Researcher: The site on bacterial exodeoxyribonuclease 7 small subunit mixes hydrophobic helical surfaces with glutamates and lysines. How does a nanobody cover the greasy parts while accommodating the charges?

Target: MSDKKTQTFETQLEKLEEIVGQLESGELNLDDSLKKFEEGVQLFKSCKDKLSKAEKKIAQLNESLNEEELD

Starting nanobody: EVQLVESGGGQVETGGSLRLSCQASGSDFEDIHIAWFRQRPGKEREFVATIITIFGFRTYGSSVKGRFTISRDNAKSTVYLQMNSLKPEDTAVYYCYAIYDSDDSWGQGTQVTVSS

Here is the predicted structure of the unmutated complex.
Amino acid sequence: MSDKKTQTFETQLEKLEEIVGQLESGELNLDDSLKKFEEGVQLFKSCKDKLSKAEKKIAQLNESLNEEELD
Amino acid sequence: EVQLVESGGGQVETGGSLRLSCQASGSDFEDIHIAWFRQRPGKEREFVATIITIFGFRTYGSSVKGRFTISRDNAKSTVYLQMNSLKPEDTAVYYCYAIYDSDDSWGQGTQVTVSS
């Protein structure tokens, strides 16, 4: 068997939602807010790797917006 | 070595609007993740808003939700914070904070003062 598998996409989204809720609550002090923001960014990077192919398809669906840009 | 420059602060009447800008440089902007924080007089810096680019997730602190809007312009390497319906309690120094890879940076801050 391979090493421990990467978290599922669904589980990663749930963690992002939890991090978002904690940031929005205003309950975190500064240090904890920075750590939660960093955790969200790292989780986002992991999700981005899984979505790269699907992201191409989604961008095609939004082609008019992408055509307006941007360099 | 991401560098951040905030601008757009100033004095405005209660109910007014301001738009803050945070311009990032020193790396690929697509990989730079920005959040706004603010420091009200006598308080610790607190989270205000962030935007996570791929999903378009926008997250706002509860005290500003519905009044502030964060947006991103990749062509200008800039994140904006549109602040509407401003209140005296929004008076603070506003900072942008960026994460790039494993590094982080703060901007110098821009003062926002809301008068009654």

Modeller: All structures and binding outcomes here are computed, not measured. Each design is compared with the reference, the best so far, and its mutations are kept only if it does better.

Researcher: Binder Asp31 grazes target Lys48, Phe55 contacts target Phe9, Phe44 and Leu51, Thr59 meets target Val20 and Glu24, and Asp101's backbone hydrogen-bonds to target Lys45. Does Asp31Tyr/Phe55Ile/Thr59Asn/Asp101Trp tend to improve or spoil binding?

Modeller: It spoils predicted binding badly. No reliable pose emerges, leaving the cause unclear.

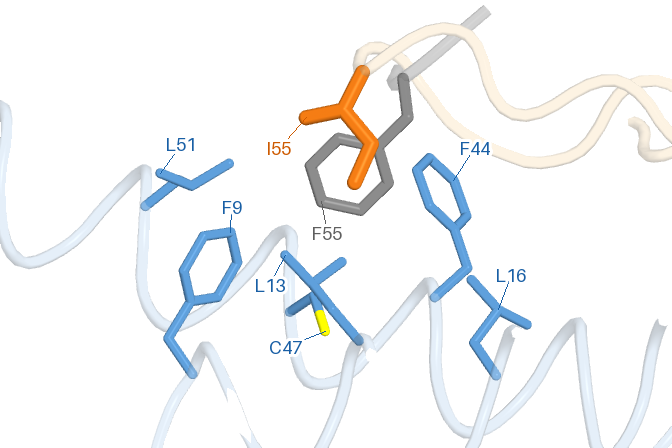
Phe55Ile (old side chain gray, new orange) with target Phe9, Phe44 and Leu51 (blue). In every panel, a dashed line is a polar contact in that particular model; the text follows the consensus of the predictions, so the two can differ.

Researcher: Binder Ala35 rests against target Phe37. Could Ala35Glu/Phe55Tyr/Thr59Lys give a tighter hold?

Modeller: No, a far looser predicted hold, without a dependable pose. Burying a charge against phenylalanine may contribute.

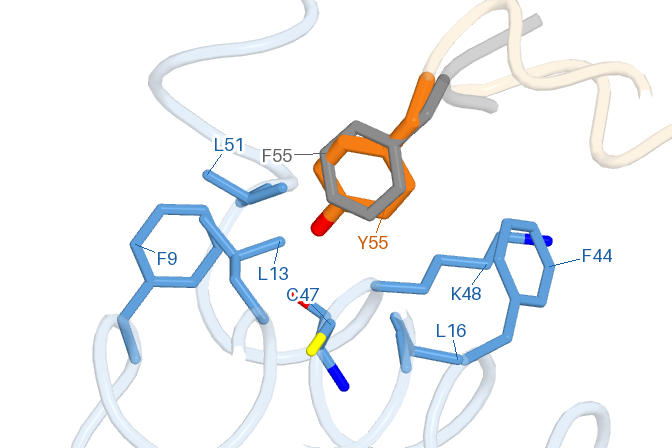
Phe55Tyr, overlaid on the reference pose, with target Phe9, Phe44 and Leu51.

Researcher: Binder His33 contacts target Val41 and Phe44, Ile52 shares that phenylalanine, and Tyr97 covers target Leu34 and Phe37. True or false: His33Tyr/Ile52Leu/Tyr97Lys/Asp101Pro would favor binding.

Modeller: False; it is predicted to disfavor binding. The pose is uncertain, but lysine may replace the aromatic cover poorly.

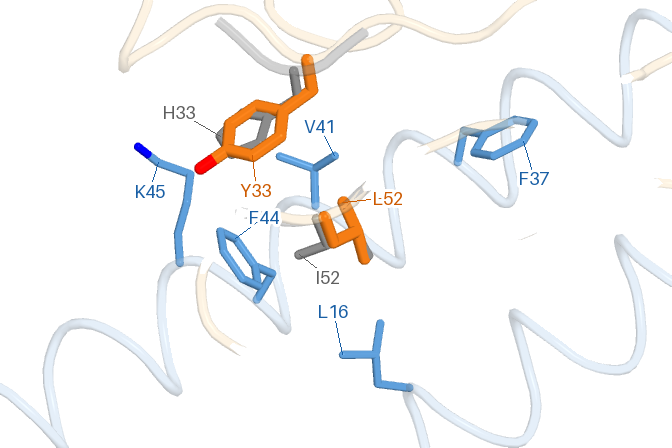
His33Tyr/Ile52Leu with target Phe37, Val41 and Phe44.

Researcher: Binder Thr50 touches target Phe37, Thr53 grazes target Phe44, and Ile99 meets target Phe37, Glu38 and Val41. True or false: Thr50Pro/Thr53Asn/Tyr97Trp/Ile99Tyr changes binding very little.

Modeller: False; predicted binding deteriorates. Binder Tyr99 hydrogen-bonds to target Gln42, but positions 50 and 99 leave target Phe37, and binder Glu44 loses its hydrogen bond to target Leu30's backbone. Those losses probably outweigh the gain.

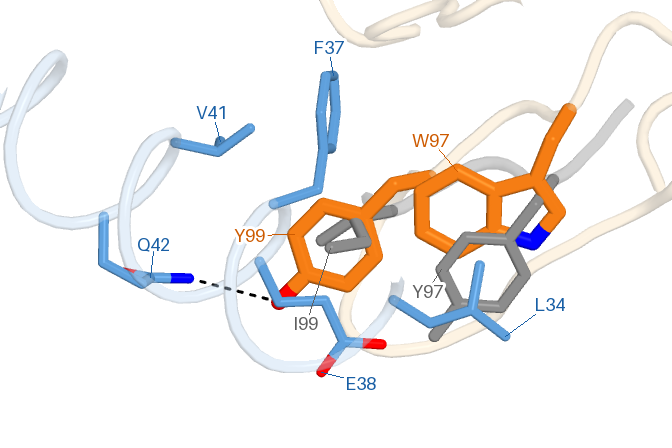
Tyr97Trp/Ile99Tyr with target Leu34, Phe37 and Gln42.

Researcher: Binder Ile34 brushes target Phe37, while Ile54 lies against target Phe44 and Lys48. Does Ile34Thr/Ile54Trp/Phe55Leu/Tyr97Trp improve or spoil binding?

Modeller: It greatly spoils predicted binding. With no trustworthy pose, a poorer fit around target Phe44 is only a guess.

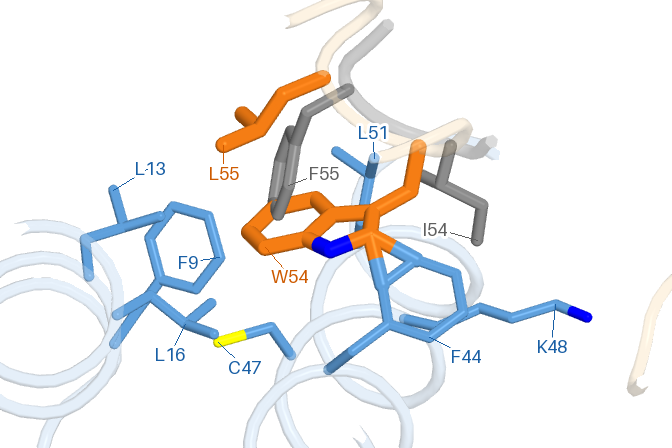
Ile54Trp/Phe55Leu with target Phe44, Lys48 and Leu51.

Researcher: Could Ile34Met/Thr50Leu/Ile54Asp/Thr59Tyr, at positions facing target Phe37, Phe44, Lys48, Val20 and Glu24, tighten the hold?

Modeller: No, the modelled hold loosens. Binder Asp54 forms a salt bridge with target Lys48, but Tyr59 loses target Glu24. The bridge may not repay the cost of placing charge beside target Phe44.

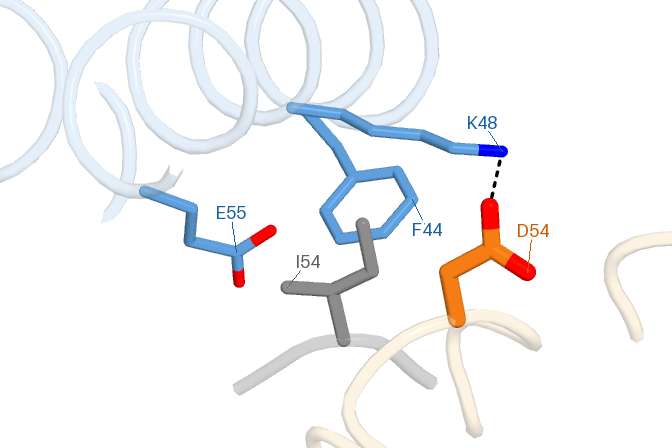
Ile54Asp with target Phe44, Lys48 and Glu55.

Researcher: True or false: Ala35Phe/Thr53Phe/Asp101Leu, replacing neighbors of target Phe37, Phe44 and Lys45, would favor binding.

Modeller: False; the prediction strongly disfavors it and offers no secure pose. Binder position 35 may lack room for a ring.

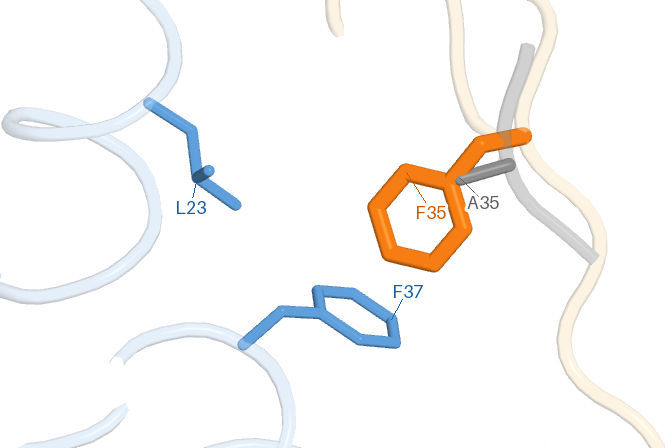
Ala35Phe with target Leu23 and Phe37.

Researcher: Ile34Phe/Ala35Met/Thr53Phe also alters residues beside target Phe37 and Phe44. True or false: binding changes very little.

Modeller: False; computed binding deteriorates sharply, with placement unresolved. Even flexible methionine may be too large to replace that alanine.

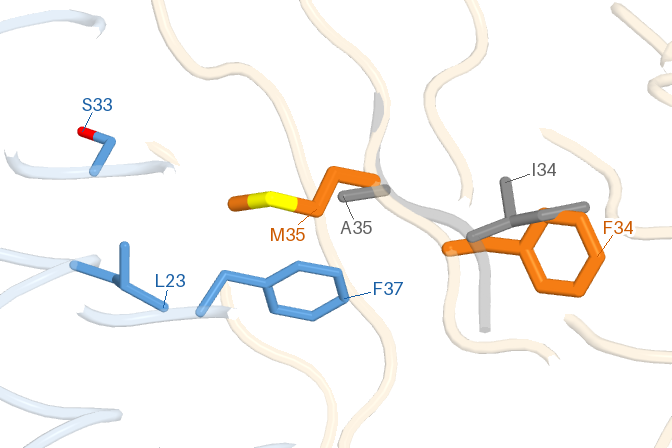
Ile34Phe/Ala35Met with target Leu23, Ser33 and Phe37.

Researcher: Does Ala35Leu/Thr50Ser/Ile52Ser/Asp101Glu, at contacts with target Phe37, Phe44 and Lys45, tend to help or harm binding?

Modeller: It harms predicted binding severely, leaving no credible pose. Leucine could crowd the interface, while the serines offer less hydrophobic surface.

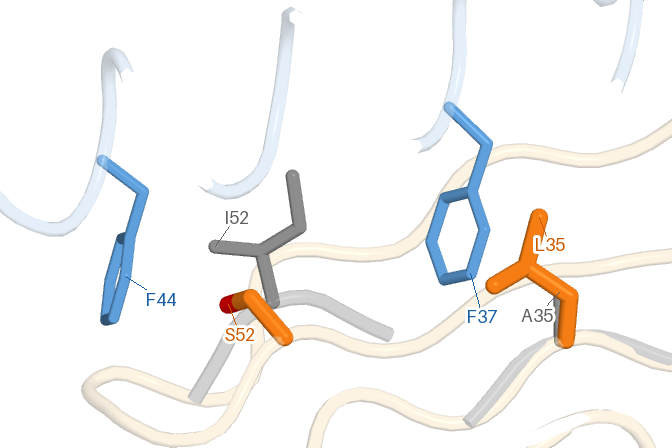
Ala35Leu/Ile52Ser, overlaid on the reference pose, with target Phe37 and Phe44.

Researcher: Could His33Asn/Ile54Ala/Asp101Gly, at contacts with target Val41, Phe44, Lys48 and Lys45, give a tighter hold?

Modeller: Yes, a tighter predicted hold, so this becomes the reference. Binder Asn33 keeps target Val41, Ala54 only skims target Phe44, and Gly101 has no steady contact. Elsewhere, binder Phe57 gains target Val20, Thr59 trades its packing for a hydrogen bond to target Glu24, and Ile99 leaves target Val41. Smaller side chains may let the binder settle differently, though no single mutation can be credited.

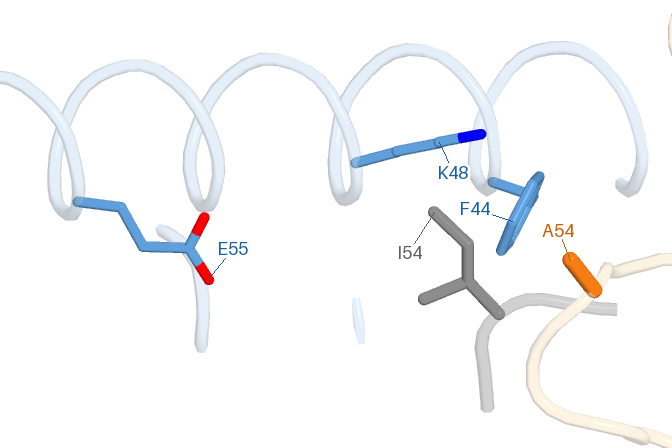
Ile54Ala with target Phe44, Lys48 and Glu55.

Researcher: Asp28Asn/Tyr100Val/Asp103Ser/Asp104Ser changes binder residues without steady target contacts. True or false: it would favor binding.

Modeller: True, as predicted, and this becomes the reference. The new residues make no steady contacts either, but binder Tyr97 gains a hydrogen bond to target Glu38. Removing aspartates might ease repulsion from the target's glutamates or reshape the loop.

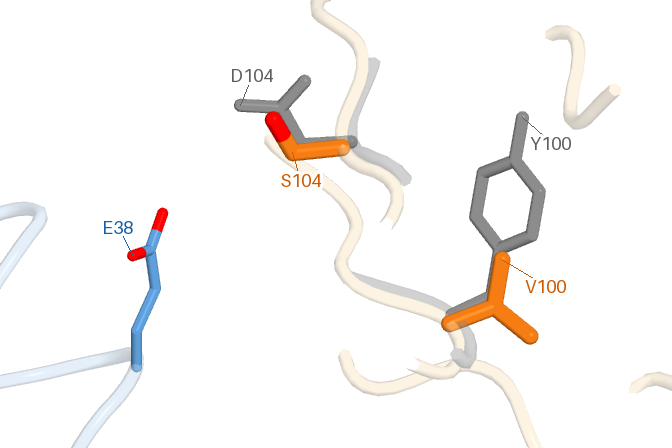
Tyr100Val/Asp104Ser with target Glu38.

Researcher: Binder Phe55 now contacts target Phe44, Cys47, Lys48 and Leu51, and Phe57 spans target Val20 and Phe44. Does Ala35Glu/Phe55Trp/Phe57Ala/Thr59Asn improve or spoil binding?

Modeller: It spoils predicted binding badly, with no reliable pose. Both buried charge and lost aromatic packing are plausible causes.

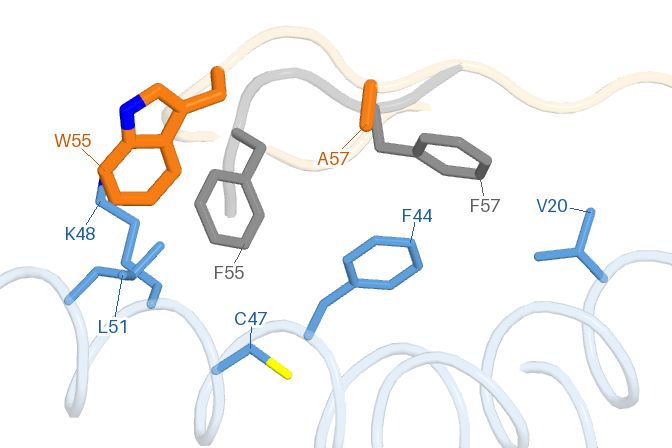
Phe55Trp/Phe57Ala, overlaid on the reference pose, with target Val20, Phe44 and Leu51.

Researcher: In this reference, binder Ala54 nestles against target Phe44 and Lys48. Could Ala35Ile/Ile52Leu/Ala54Tyr tighten the hold?

Modeller: No, the expected hold is far looser. Binder Leu52 adds target Phe37 and Tyr54 adds target Lys45, but the hydrogen bonds to target Leu30 and Glu38 disappear. Extra bulk may shift the binder out of position.

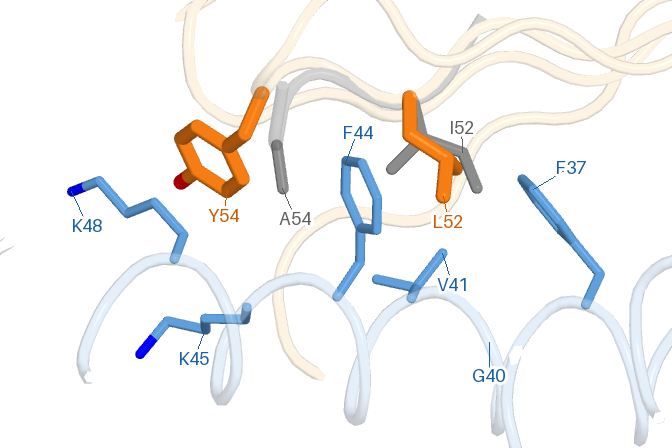
Ile52Leu/Ala54Tyr with target Phe37, Phe44, Lys45 and Lys48.

Researcher: True or false: Ile34Tyr/Ala54Asp/Phe57Trp, replacing neighbors of target Phe37, Phe44, Lys48 and Val20, would favor binding.

Modeller: False; modelled binding weakens. Binder Asp54 again forms a salt bridge with target Lys48, but positions 54 and 57 lose target Phe44, and Phe55 loses target Cys47. The packing seems worth more than the charge pair.

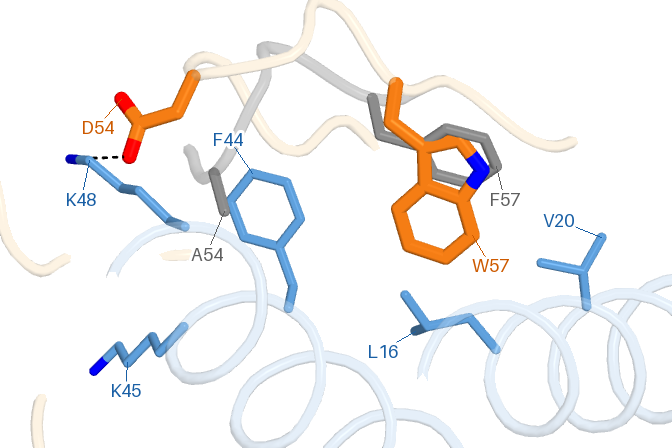
Ala54Asp/Phe57Trp with target Val20, Phe44 and Lys48.

Researcher: Binder Thr59 hydrogen-bonds to target Glu24, and Gly101 grazes target Gln42. True or false: Ala54Tyr/Thr59Arg/Gly101Asn changes binding very little.

Modeller: False; predicted binding deteriorates greatly. Binder Arg59 forms a salt bridge with target Glu24, while binder Lys65 loses its own and Ser62 loses a hydrogen bond there. Arginine may merely displace existing partners. Binder Tyr54 also loses target Phe44.

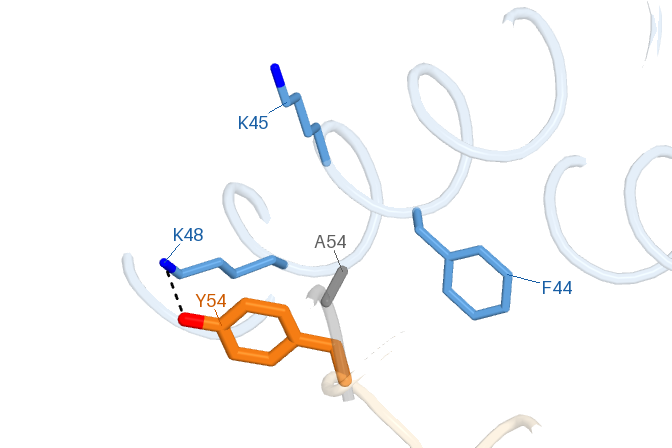
Ala54Tyr with target Phe44, Lys45 and Lys48.

Researcher: Binder Asn33 touches target Val41, and Tyr97 engages target Leu34, Phe37 and Glu38. Does Asn33His/Phe57Tyr/Tyr97Leu tend to improve or spoil binding?

Modeller: It spoils computed binding severely. Binder His33 keeps target Val41, but Leu97 retains only target Phe37, and Tyr57 only target Val20. Binder Phe55 also sheds contacts, and Thr59 loses its hydrogen bond. Leucine's shorter reach and missing hydroxyl probably contribute.

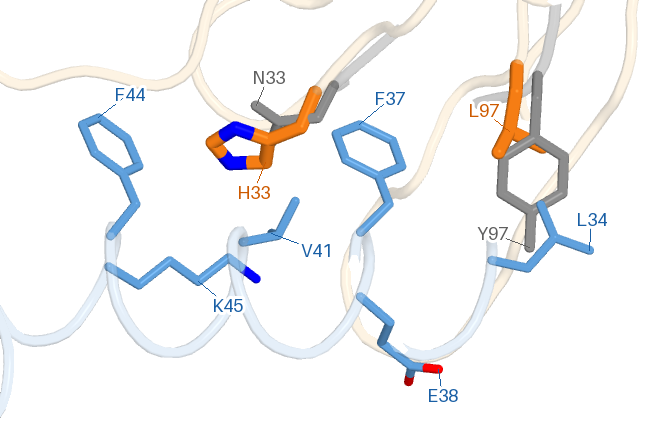
Asn33His/Tyr97Leu with target Leu34, Phe37, Glu38 and Val41.

Researcher: Which design is best overall?

Modeller: The one combining His33Asn/Ile54Ala/Asp101Gly with Asp28Asn/Tyr100Val/Asp103Ser/Asp104Ser. Its predicted binding is far better than the start's, with moderate confidence in the interface.

Its sequence: EVQLVESGGGQVETGGSLRLSCQASGSNFEDINIAWFRQRPGKEREFVATIITAFGFRTYGSSVKGRFTISRDNAKSTVYLQMNSLKPEDTAVYYCYAIVGSSSSWGQGTQVTVSS

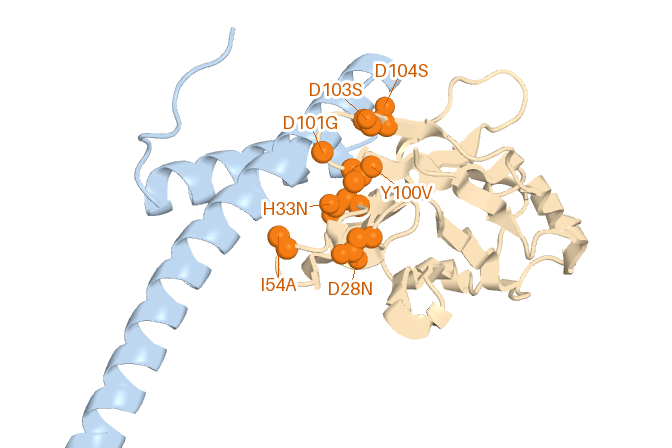
The final complex, with the target pale blue, the binder pale orange and mutated side chains as orange spheres.

Researcher: What does this target want from a binder?

Modeller: The predictions favor close hydrophobic cover with polar contacts around it. The binder's framework residues Phe37 and Trp106 cover target Leu30 and Leu34. Binder Ala35, Thr50, Tyr97 and Ile99 surround target Phe37, while binder Ile52, Ala54, Phe55 and Phe57 surround target Phe44. Binder Thr59, Ser62 and Lys65 supply polar partners for target Glu24, Tyr97 for target Glu38, and Glu44 for target Leu30's backbone.

Because mutations come in groups, individual preferences remain inferences. On the binder, the predictions favor small side chains at 35, 54 and 101, phenylalanine at 55 and 57, threonine at 59, tyrosine at 97, and fewer loop aspartates. They disfavor enlarging position 35, and adding salt bridges at the expense of existing packing or hydrogen bonds.